User: The binder covers a mostly helical, largely hydrophobic surface near the C-terminus of an ankyrin repeat domain-containing protein from Zooshikella ganghwensis.

Target: MRVFSIFLLCLLYGCNFCDNEDRRIIKAARNGDLQTIKEYLDNEGDPNIVCYDPKAGRLGMDHDLRYTAANSGNLQLVTALVETGKYSKKDLDSMLYTTLYNGHTSISKYLLSQNPEYTFNPKTTHKFFSGSMYLEDAKFTQHMALLDDLGADYTTYLYFLTI

Starting minibinder, our first reference: MSEEELFEKAISLLKEGYELAENNKTIRHRLLIVAMQVVYYPEEEDLEFSISSAEVLIEKAKEENSQ

Co-folded model of the target and the binder:
Amino acid sequence: MRVFSIFLLCLLYGCNFCDNEDRRIIKAARNGDLQTIKEYLDNEGDPNIVCYDPKAGRLGMDHDLRYTAANSGNLQLVTALVETGKYSKKDLDSMLYTTLYNGHTSISKYLLSQNPEYTFNPKTTHKFFSGSMYLEDAKFTQHMALLDDLGADYTTYLYFLTI
Amino acid sequence: MSEEELFEKAISLLKEGYELAENNKTIRHRLLIVAMQVVYYPEEEDLEFSISSAEVLIEKAKEENSQ
Repeated sequence: MRVFSIFLLCLLYGCNFCDNEDRRIIKAARNGDLQTIKEYLDNEGDPNIVCYDPKAGRLGMDHDLRYTAANSGNLQLVTALVETGKYSKKDLDSMLYTTLYNGHTSISKYLLSQNPEYTFNPKTTHKFFSGSMYLEDAKFTQHMALLDDLGADYTTYLYFLTI
Repeated sequence: MSEEELFEKAISLLKEGYELAENNKTIRHRLLIVAMQVVYYPEEEDLEFSISSAEVLIEKAKEENSQ
């Protein structure tokens, strides 16, 4: 019954169930297993894995290879996936958001180089802060410099702190 | 405390920290991040987290000023 209900939710939201290969590749990406990812891609594996795993955790889990790679902090893994040429501009923007949010500065810079038309919206500055607050000072300073170069706008918040 | 009282406390602490950290751009940047969190996540639990964050940054600023 519970699996049947999840199946109906997947139809409504346009998701696919993960197969064993999808789970294997998602796990490899999470663990930074670059060799497994490269072999998968060399064998014409699809870098656009998006699926629902009803067996993951207590309530199931959505998997997305792009998000998993972007969140991993592994530049070589992200590079391997992006170099397949199979990611749209929208895919690259979503990955960039994830790396800016989590403070993966080197990956953010790489993804920016792959999408030179990207424009940062200063009104979205608040969306990039919570992941970065846990960075040690050297990484924090480096990542904040990147956000500043992109056009992060702190004017409203500076007003609260100086009045 | 009410959410309004927690909000005012959070802002007050952030102002104190910002002044204390006038010579530390990193602490000032972190205080701006906490200020954004206060503005966009003003729920009681989030405000309590922001207050704790501000208190830690104030202590760091005090330690640097005493060195």

Advisor: All structures and binding effects here are computed, not measured in a laboratory. Residues numbered up to 67 are the binder's; higher numbers are the target's.

User: The first round is Lys15Gln/Arg30Ile/Leu31Val/Tyr41Val. Lys15 touches Leu161 and hydrogen-bonds to Ile163's backbone. Arg30 forms a salt bridge with Asp137, hydrogen-bonds to the Met133 and Leu135 backbone, and lies against Phe140. Leu31 grazes Leu161, and Tyr41 has no lasting contact. What is the net effect on binding?

Advisor: A large predicted loss, with no reliable placement on the target. Isoleucine cannot make arginine's polar links, a plausible cause among four replacements.

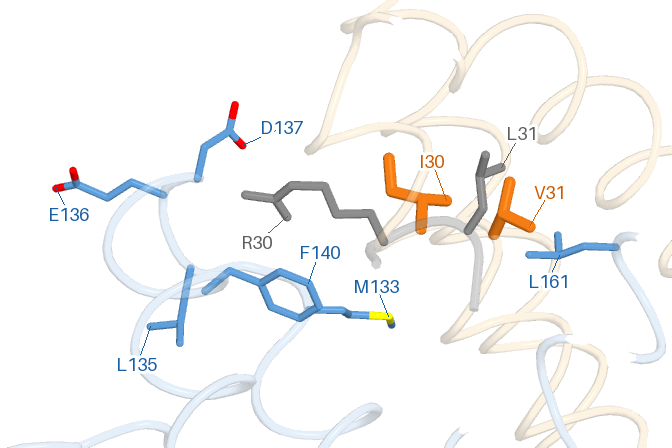
Arg30Ile and Leu31Val near Asp137, Phe140 and Leu161, with old side chains gray, new ones orange and target residues blue. Only one of the repeated predictions is pictured each time, with dashes for its possible hydrogen bonds; the text counts only contacts that most of the models share.

User: Weaker or stronger with Leu31Asn/Met36Leu? Leu31 skims Leu161, while Met36 nestles among Thr125, His126, Phe129, Tyr154 and Tyr157.

Advisor: Much weaker, by prediction, and the binding mode is uncertain. Branched leucine may fit that aromatic pocket less well than flexible methionine, though Asn31 could contribute.

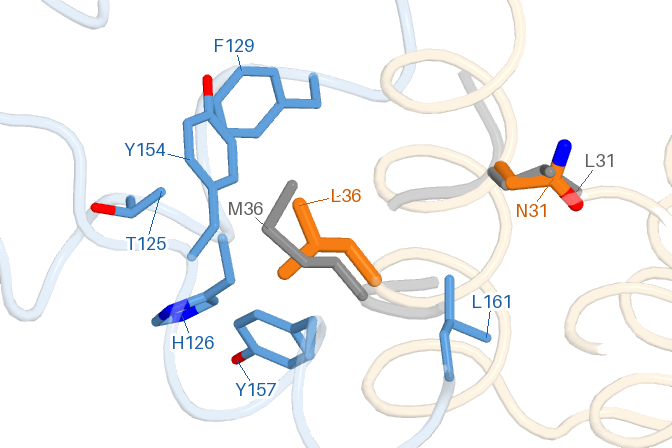
Met36Leu and Leu31Asn with His126, Phe129, Tyr157 and Leu161.

User: Judge Leu14Ile/Lys15Glu/Arg30Gly. Leu14 and Lys15 meet Leu161, and Arg30 pairs with Asp137. Does binding drop?

Advisor: Yes, predicted binding drops sharply, leaving no trustworthy pose. Glycine removes the salt bridge and may destabilize the second helix, while Glu15 puts negative charge near the target's C-terminus.

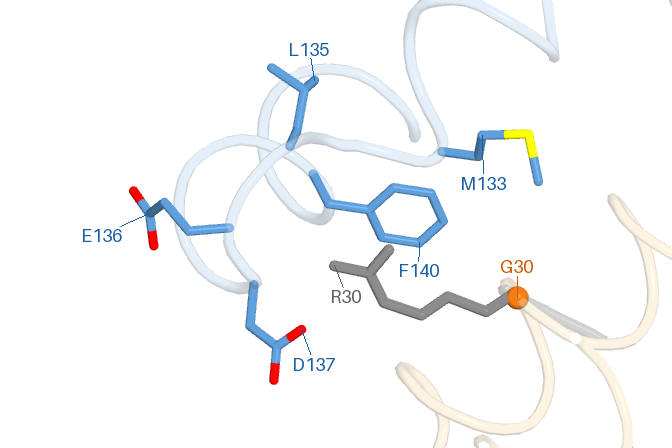
Arg30Gly, laid onto the reference pose, near Met133, Leu135 and Asp137.

User: Would Lys15Arg/Phe49Trp lose grip? Lys15 bonds to Ile163's backbone, and Phe49 brushes Met133 and Tyr134.

Advisor: No, the modelled grip stays about the same, so the reference stands. Arg15 keeps Leu161 and bonds to Phe160's backbone instead, probably an even trade. Trp49 leans on and hydrogen-bonds to Tyr134, and Ile33 gains Met133, without evident benefit.

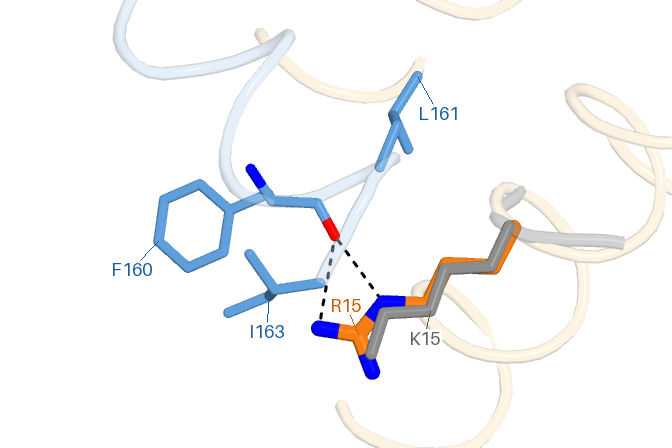
Lys15Arg beside Phe160, Leu161 and Ile163.

User: Does Leu14Ile/Lys15Arg/Gln37His/Phe49Leu bind better? Leu14 and Lys15 contact Leu161; Gln37 lightly touches Phe129 and Met133, and Phe49 grazes Met133 and Tyr134.

Advisor: No, it is predicted to bind worse, with no dependable pose. Arg15 is tolerated in the previous round, so suspicion falls on the other three.

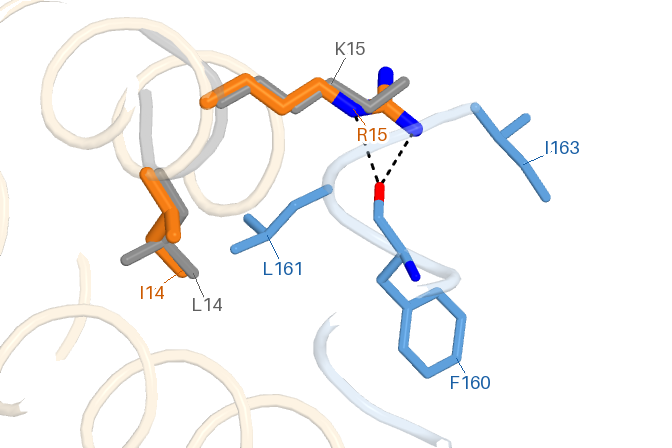
Lys15Arg and Leu14Ile near Phe160, Leu161 and Ile163.

User: Next is Leu14Phe/Arg30Lys/Met36Leu/Tyr40Asp. Leu14 meets Leu161, Arg30 holds Asp137, Met36 fills its pocket, and Tyr40 touches His126 and Tyr157, hydrogen-bonding to the latter. What is the net effect?

Advisor: A large computed loss, without a settled pose. Lysine keeps the charge but probably cannot reproduce arginine's spread of hydrogen bonds. Met36Leu is also a suspect again.

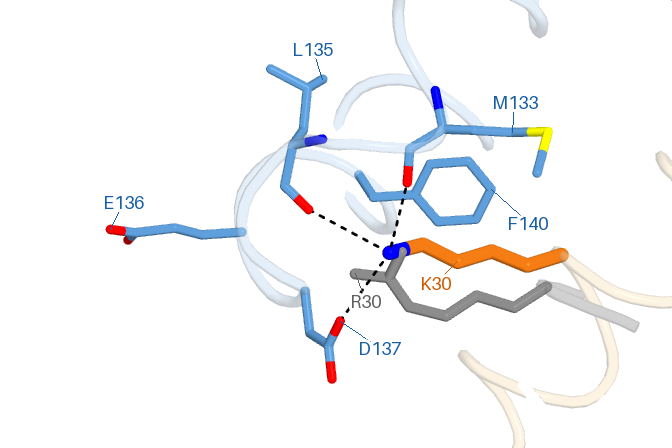
Arg30Lys near Met133, Leu135, Asp137 and Phe140.

User: Weaker or stronger with Tyr18Glu/Leu32Asn? Tyr18 covers Leu158, Leu161 and Thr162; Leu32 sits against Tyr154, Tyr157, Leu158 and Leu161.

Advisor: Far weaker in the prediction, with no clear docking position. Both replacements bring polar groups to a greasy surface, where shedding water is probably costly.

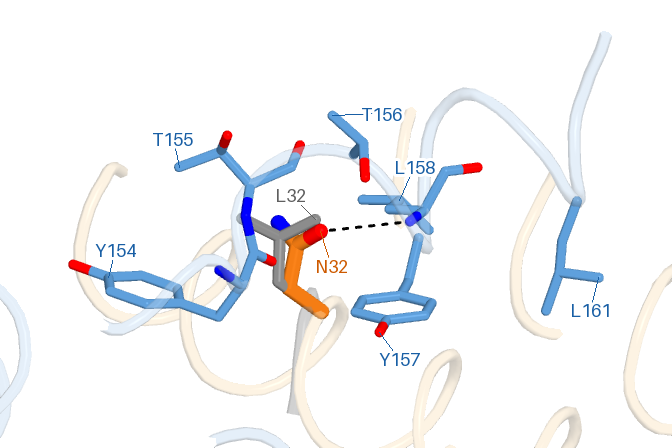
Leu32Asn among Tyr154, Tyr157, Leu158 and Leu161.

User: Judge Ile11Met/Thr26Asp/His29Phe/Leu32Phe. Ile11 touches Phe160. Thr26 meets Asp137 and Phe140 and hydrogen-bonds to Thr141. His29 contacts Phe140, Met144 and Tyr154, and Leu32 the patch around Leu158. Does binding drop?

Advisor: Yes, steeply, according to the prediction, and the pose is unresolved. Asp26 may repel Asp137, and Phe32 may crowd its site.

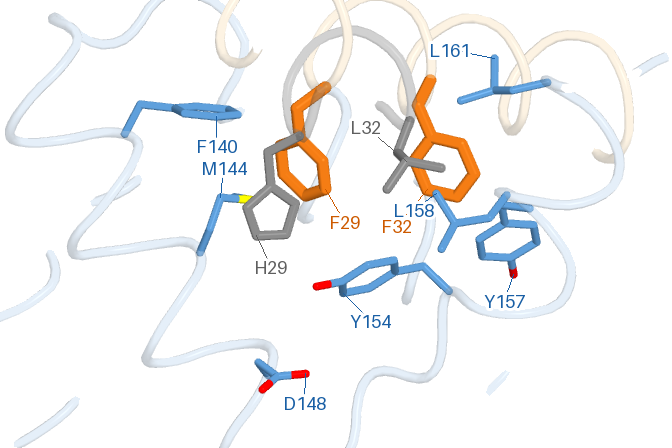
Leu32Phe and His29Phe near Phe140, Met144, Tyr154 and Leu158.

User: Would Leu31Tyr/Leu32Ile/Ile33Leu/Val39Phe lose grip? Leu31 grazes Leu161, Leu32 lies in the Leu158 patch, Ile33 touches Phe129 and Phe140, and Val39 touches Tyr157 and Phe160.

Advisor: Yes, its predicted grip loosens. Ile32 gives up Tyr157 and Leu161, Leu33 adds Met133, and Tyr31 and Phe39 keep the old partners. These contacts don't single out a cause.

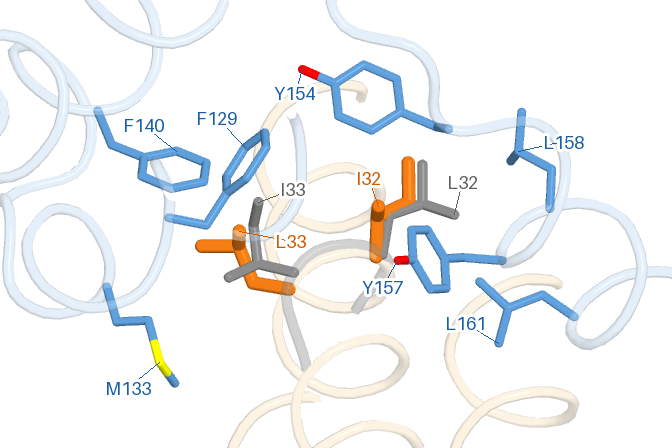
Ile33Leu and Leu32Ile with Phe129, Phe140, Tyr154 and Leu158.

User: Does His29Phe/Ala35Gln bind better? His29 rests against Phe140, Met144 and Tyr154, and Ala35 against Leu161.

Advisor: No, modelled binding is much worse, with no credible pose. Glutamine may be too big for alanine's space, and phenylalanine offers no polar group near Asp148.

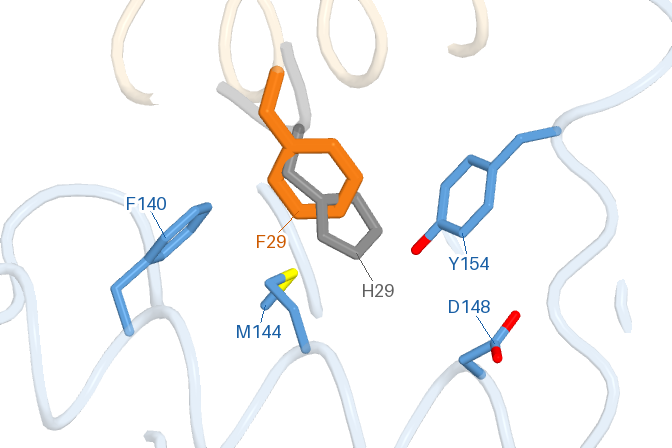
His29Phe near Phe140, Met144, Asp148 and Tyr154.

User: What is the net effect of His29Tyr/Leu32Ile? Both old residues touch Tyr154, with His29 also meeting Phe140 and Met144, and Leu32 meeting Tyr157, Leu158 and Leu161.

Advisor: A predicted gain, making this the reference. Tyr29 keeps Phe140 and Met144 and hydrogen-bonds to Asp148. Ile32 loses Leu161, Ile33 gains Met133, and Tyr40 loses its hydrogen bond. The hydroxyl that phenylalanine lacks is a likely help, though neither replacement is tested alone.

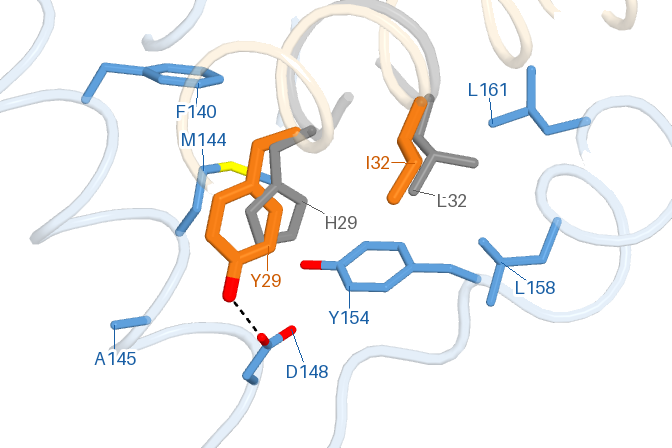
His29Tyr and Leu32Ile with Phe140, Met144, Asp148 and Leu158.

User: Weaker or stronger with Lys15Glu/Thr26Asp/Gln37Leu/Pro42Lys? Lys15 now touches Phe160, Leu161 and Ile163. Thr26 bonds to Thr141 beside Asp137, Gln37 brushes Met133, and Pro42 has no stable contact.

Advisor: Much weaker, as computed, and no pose is convincing. Both new acids appear in earlier heavy losses, consistent with repulsion from Asp137 and the target's C-terminus.

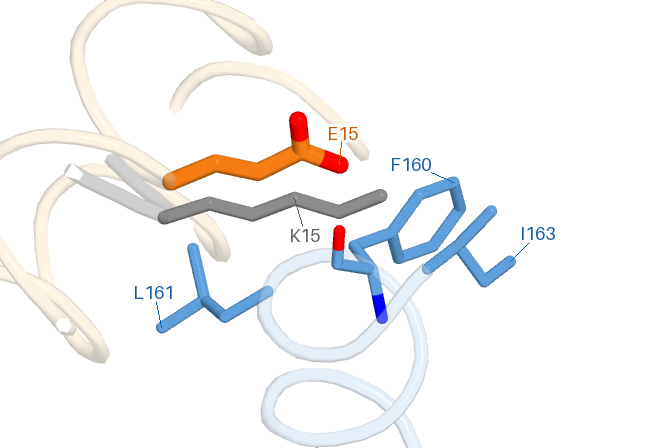
Lys15Glu beside Phe160, Leu161 and Ile163.

User: Judge Leu14Ala/Leu31Ala/Tyr40Asn. Leu14 presses against Leu161, Leu31 skims it, and Tyr40 touches His126 and Tyr157. Does binding drop?

Advisor: No, predicted binding climbs, and this becomes the reference. Asn40 keeps His126 and hydrogen-bonds to Tyr157. Both alanines only graze Leu161, while Ile32 regains it and Tyr18 loses Thr162. Smaller side chains may let the helices settle better, but the credit is shared.

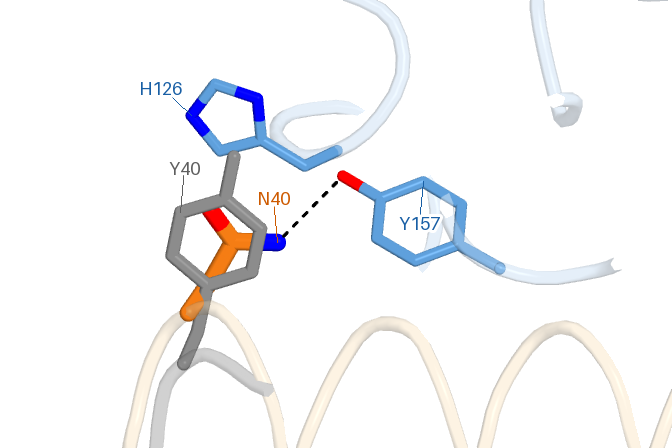
Tyr40Asn with His126 and Tyr157.

User: Would Ile11Glu/Glu19Lys/Val39Ile/Asp46Ser lose grip? Ile11 touches Phe160, Glu19 brushes Leu161, Val39 meets Tyr157 and Phe160, and Asp46 makes no steady contact.

Advisor: No, its modelled grip tightens, and all four carry forward. Glu11 and Ile39 keep the same partners; Lys19 and Ser46 have no lasting ones. Tyr18 regains Thr162, Tyr29 trades packing against Asp148 for Thr141 and Ala145, and Ile32 loses Leu161. Isoleucine's extra carbon may fit the aromatic rings more snugly, but the cause is unclear.

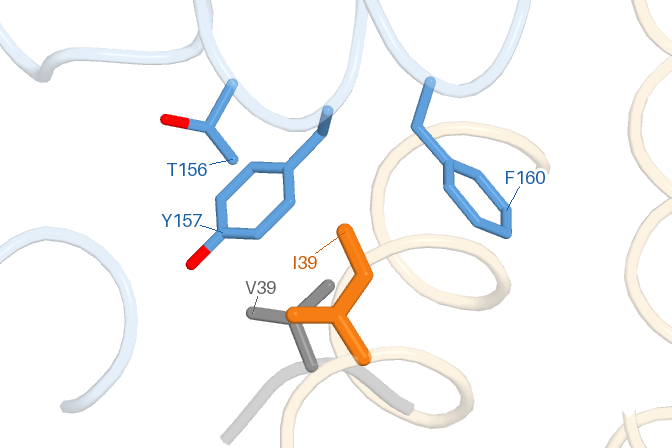
Val39Ile near Thr156, Tyr157 and Phe160.

User: Does Ala14Gly/Ile33Leu bind better? Ala14 grazes Leu161, and Ile33 now contacts Phe129, Met133, Phe140 and Met144.

Advisor: No, it is expected to bind worse. Gly14 still grazes Leu161, but Leu33 loses Met144 and Tyr29 loses Ala145. Both Leu33 variants fall behind, suggesting isoleucine's shape fits better, although glycine may also weaken the first helix.

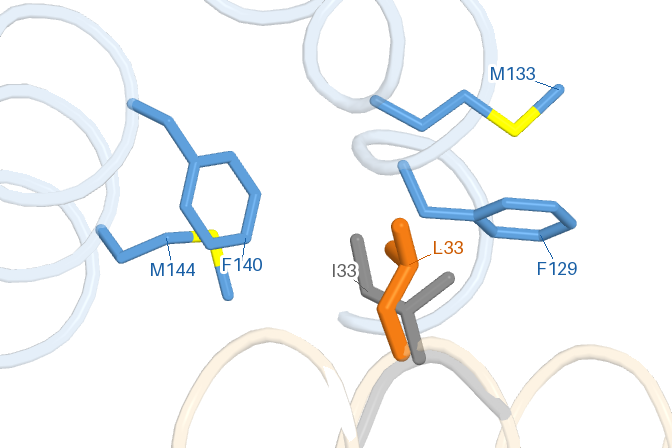
Ile33Leu among Phe129, Met133, Phe140 and Met144.

User: What is the net effect of Glu22Lys/Gln37Leu/Glu43Phe? Gln37 brushes Met133, and both glutamates sit in loops without steady target contact.

Advisor: Essentially none is predicted, so the reference stays. Leu37 rests against Met133 and Glu45 gains a hydrogen bond to Tyr134, perhaps too peripheral to matter. Lys22 and Phe43 stay unengaged.

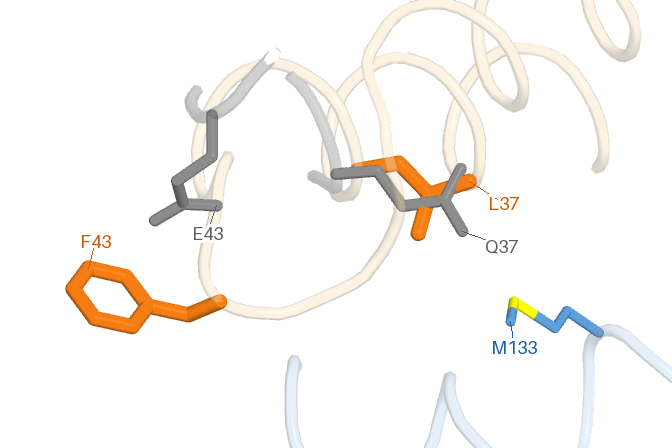
Gln37Leu and Glu43Phe, with Met133.

User: Weaker or stronger with Glu22Lys/Asn24Ser? Neither loop residue has a lasting target contact.

Advisor: Neither, by prediction. The new side chains also make no steady contact, which probably explains it.

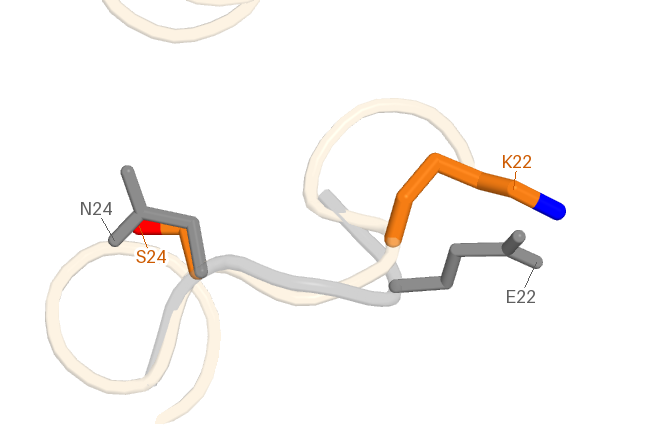
Glu22Lys and Asn24Ser, with no target residue close enough to draw.

User: Which design comes out best, and what does this target want?

Advisor: The best combines His29Tyr/Leu32Ile, Leu14Ala/Leu31Ala/Tyr40Asn and Ile11Glu/Glu19Lys/Val39Ile/Asp46Ser. It is predicted to bind far better than the start, with a confidently modelled interface.

Final design: MSEEELFEKAESLAKEGYKLAENNKTIRYRAIIVAMQVINYPEEESLEFSISSAEVLIEKAKEENSQ

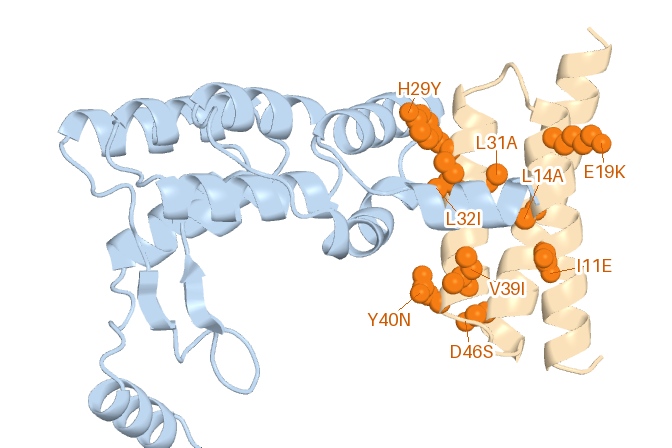
The final complex, target pale blue and binder pale orange, with side chains that differ from the start as orange spheres.

The predictions favor a closely fitting hydrophobic face on the second helix: Ile32 against Tyr154 and Leu158, Ile33 against Phe129 and Phe140, flexible Met36 by His126 and Tyr157, and small Ala35 with Ile39 by Phe160. From the first helix, Tyr18 covers Leu158 and Leu161.

Around that face, they favor Arg30 for Asp137 and the nearby backbone, Thr26 for Thr141, Tyr29 for Asp148, and a positive side chain at 15. Alanine suffices at 14 and 31, as does asparagine at 40.

They disfavor acids at 15, 18 and 26, replacing Arg30, phenylalanine at 29, polar or bulky residues at 32 and 35, and leucine at 33 or 36. Since every round combines replacements, these single-position preferences remain inferences.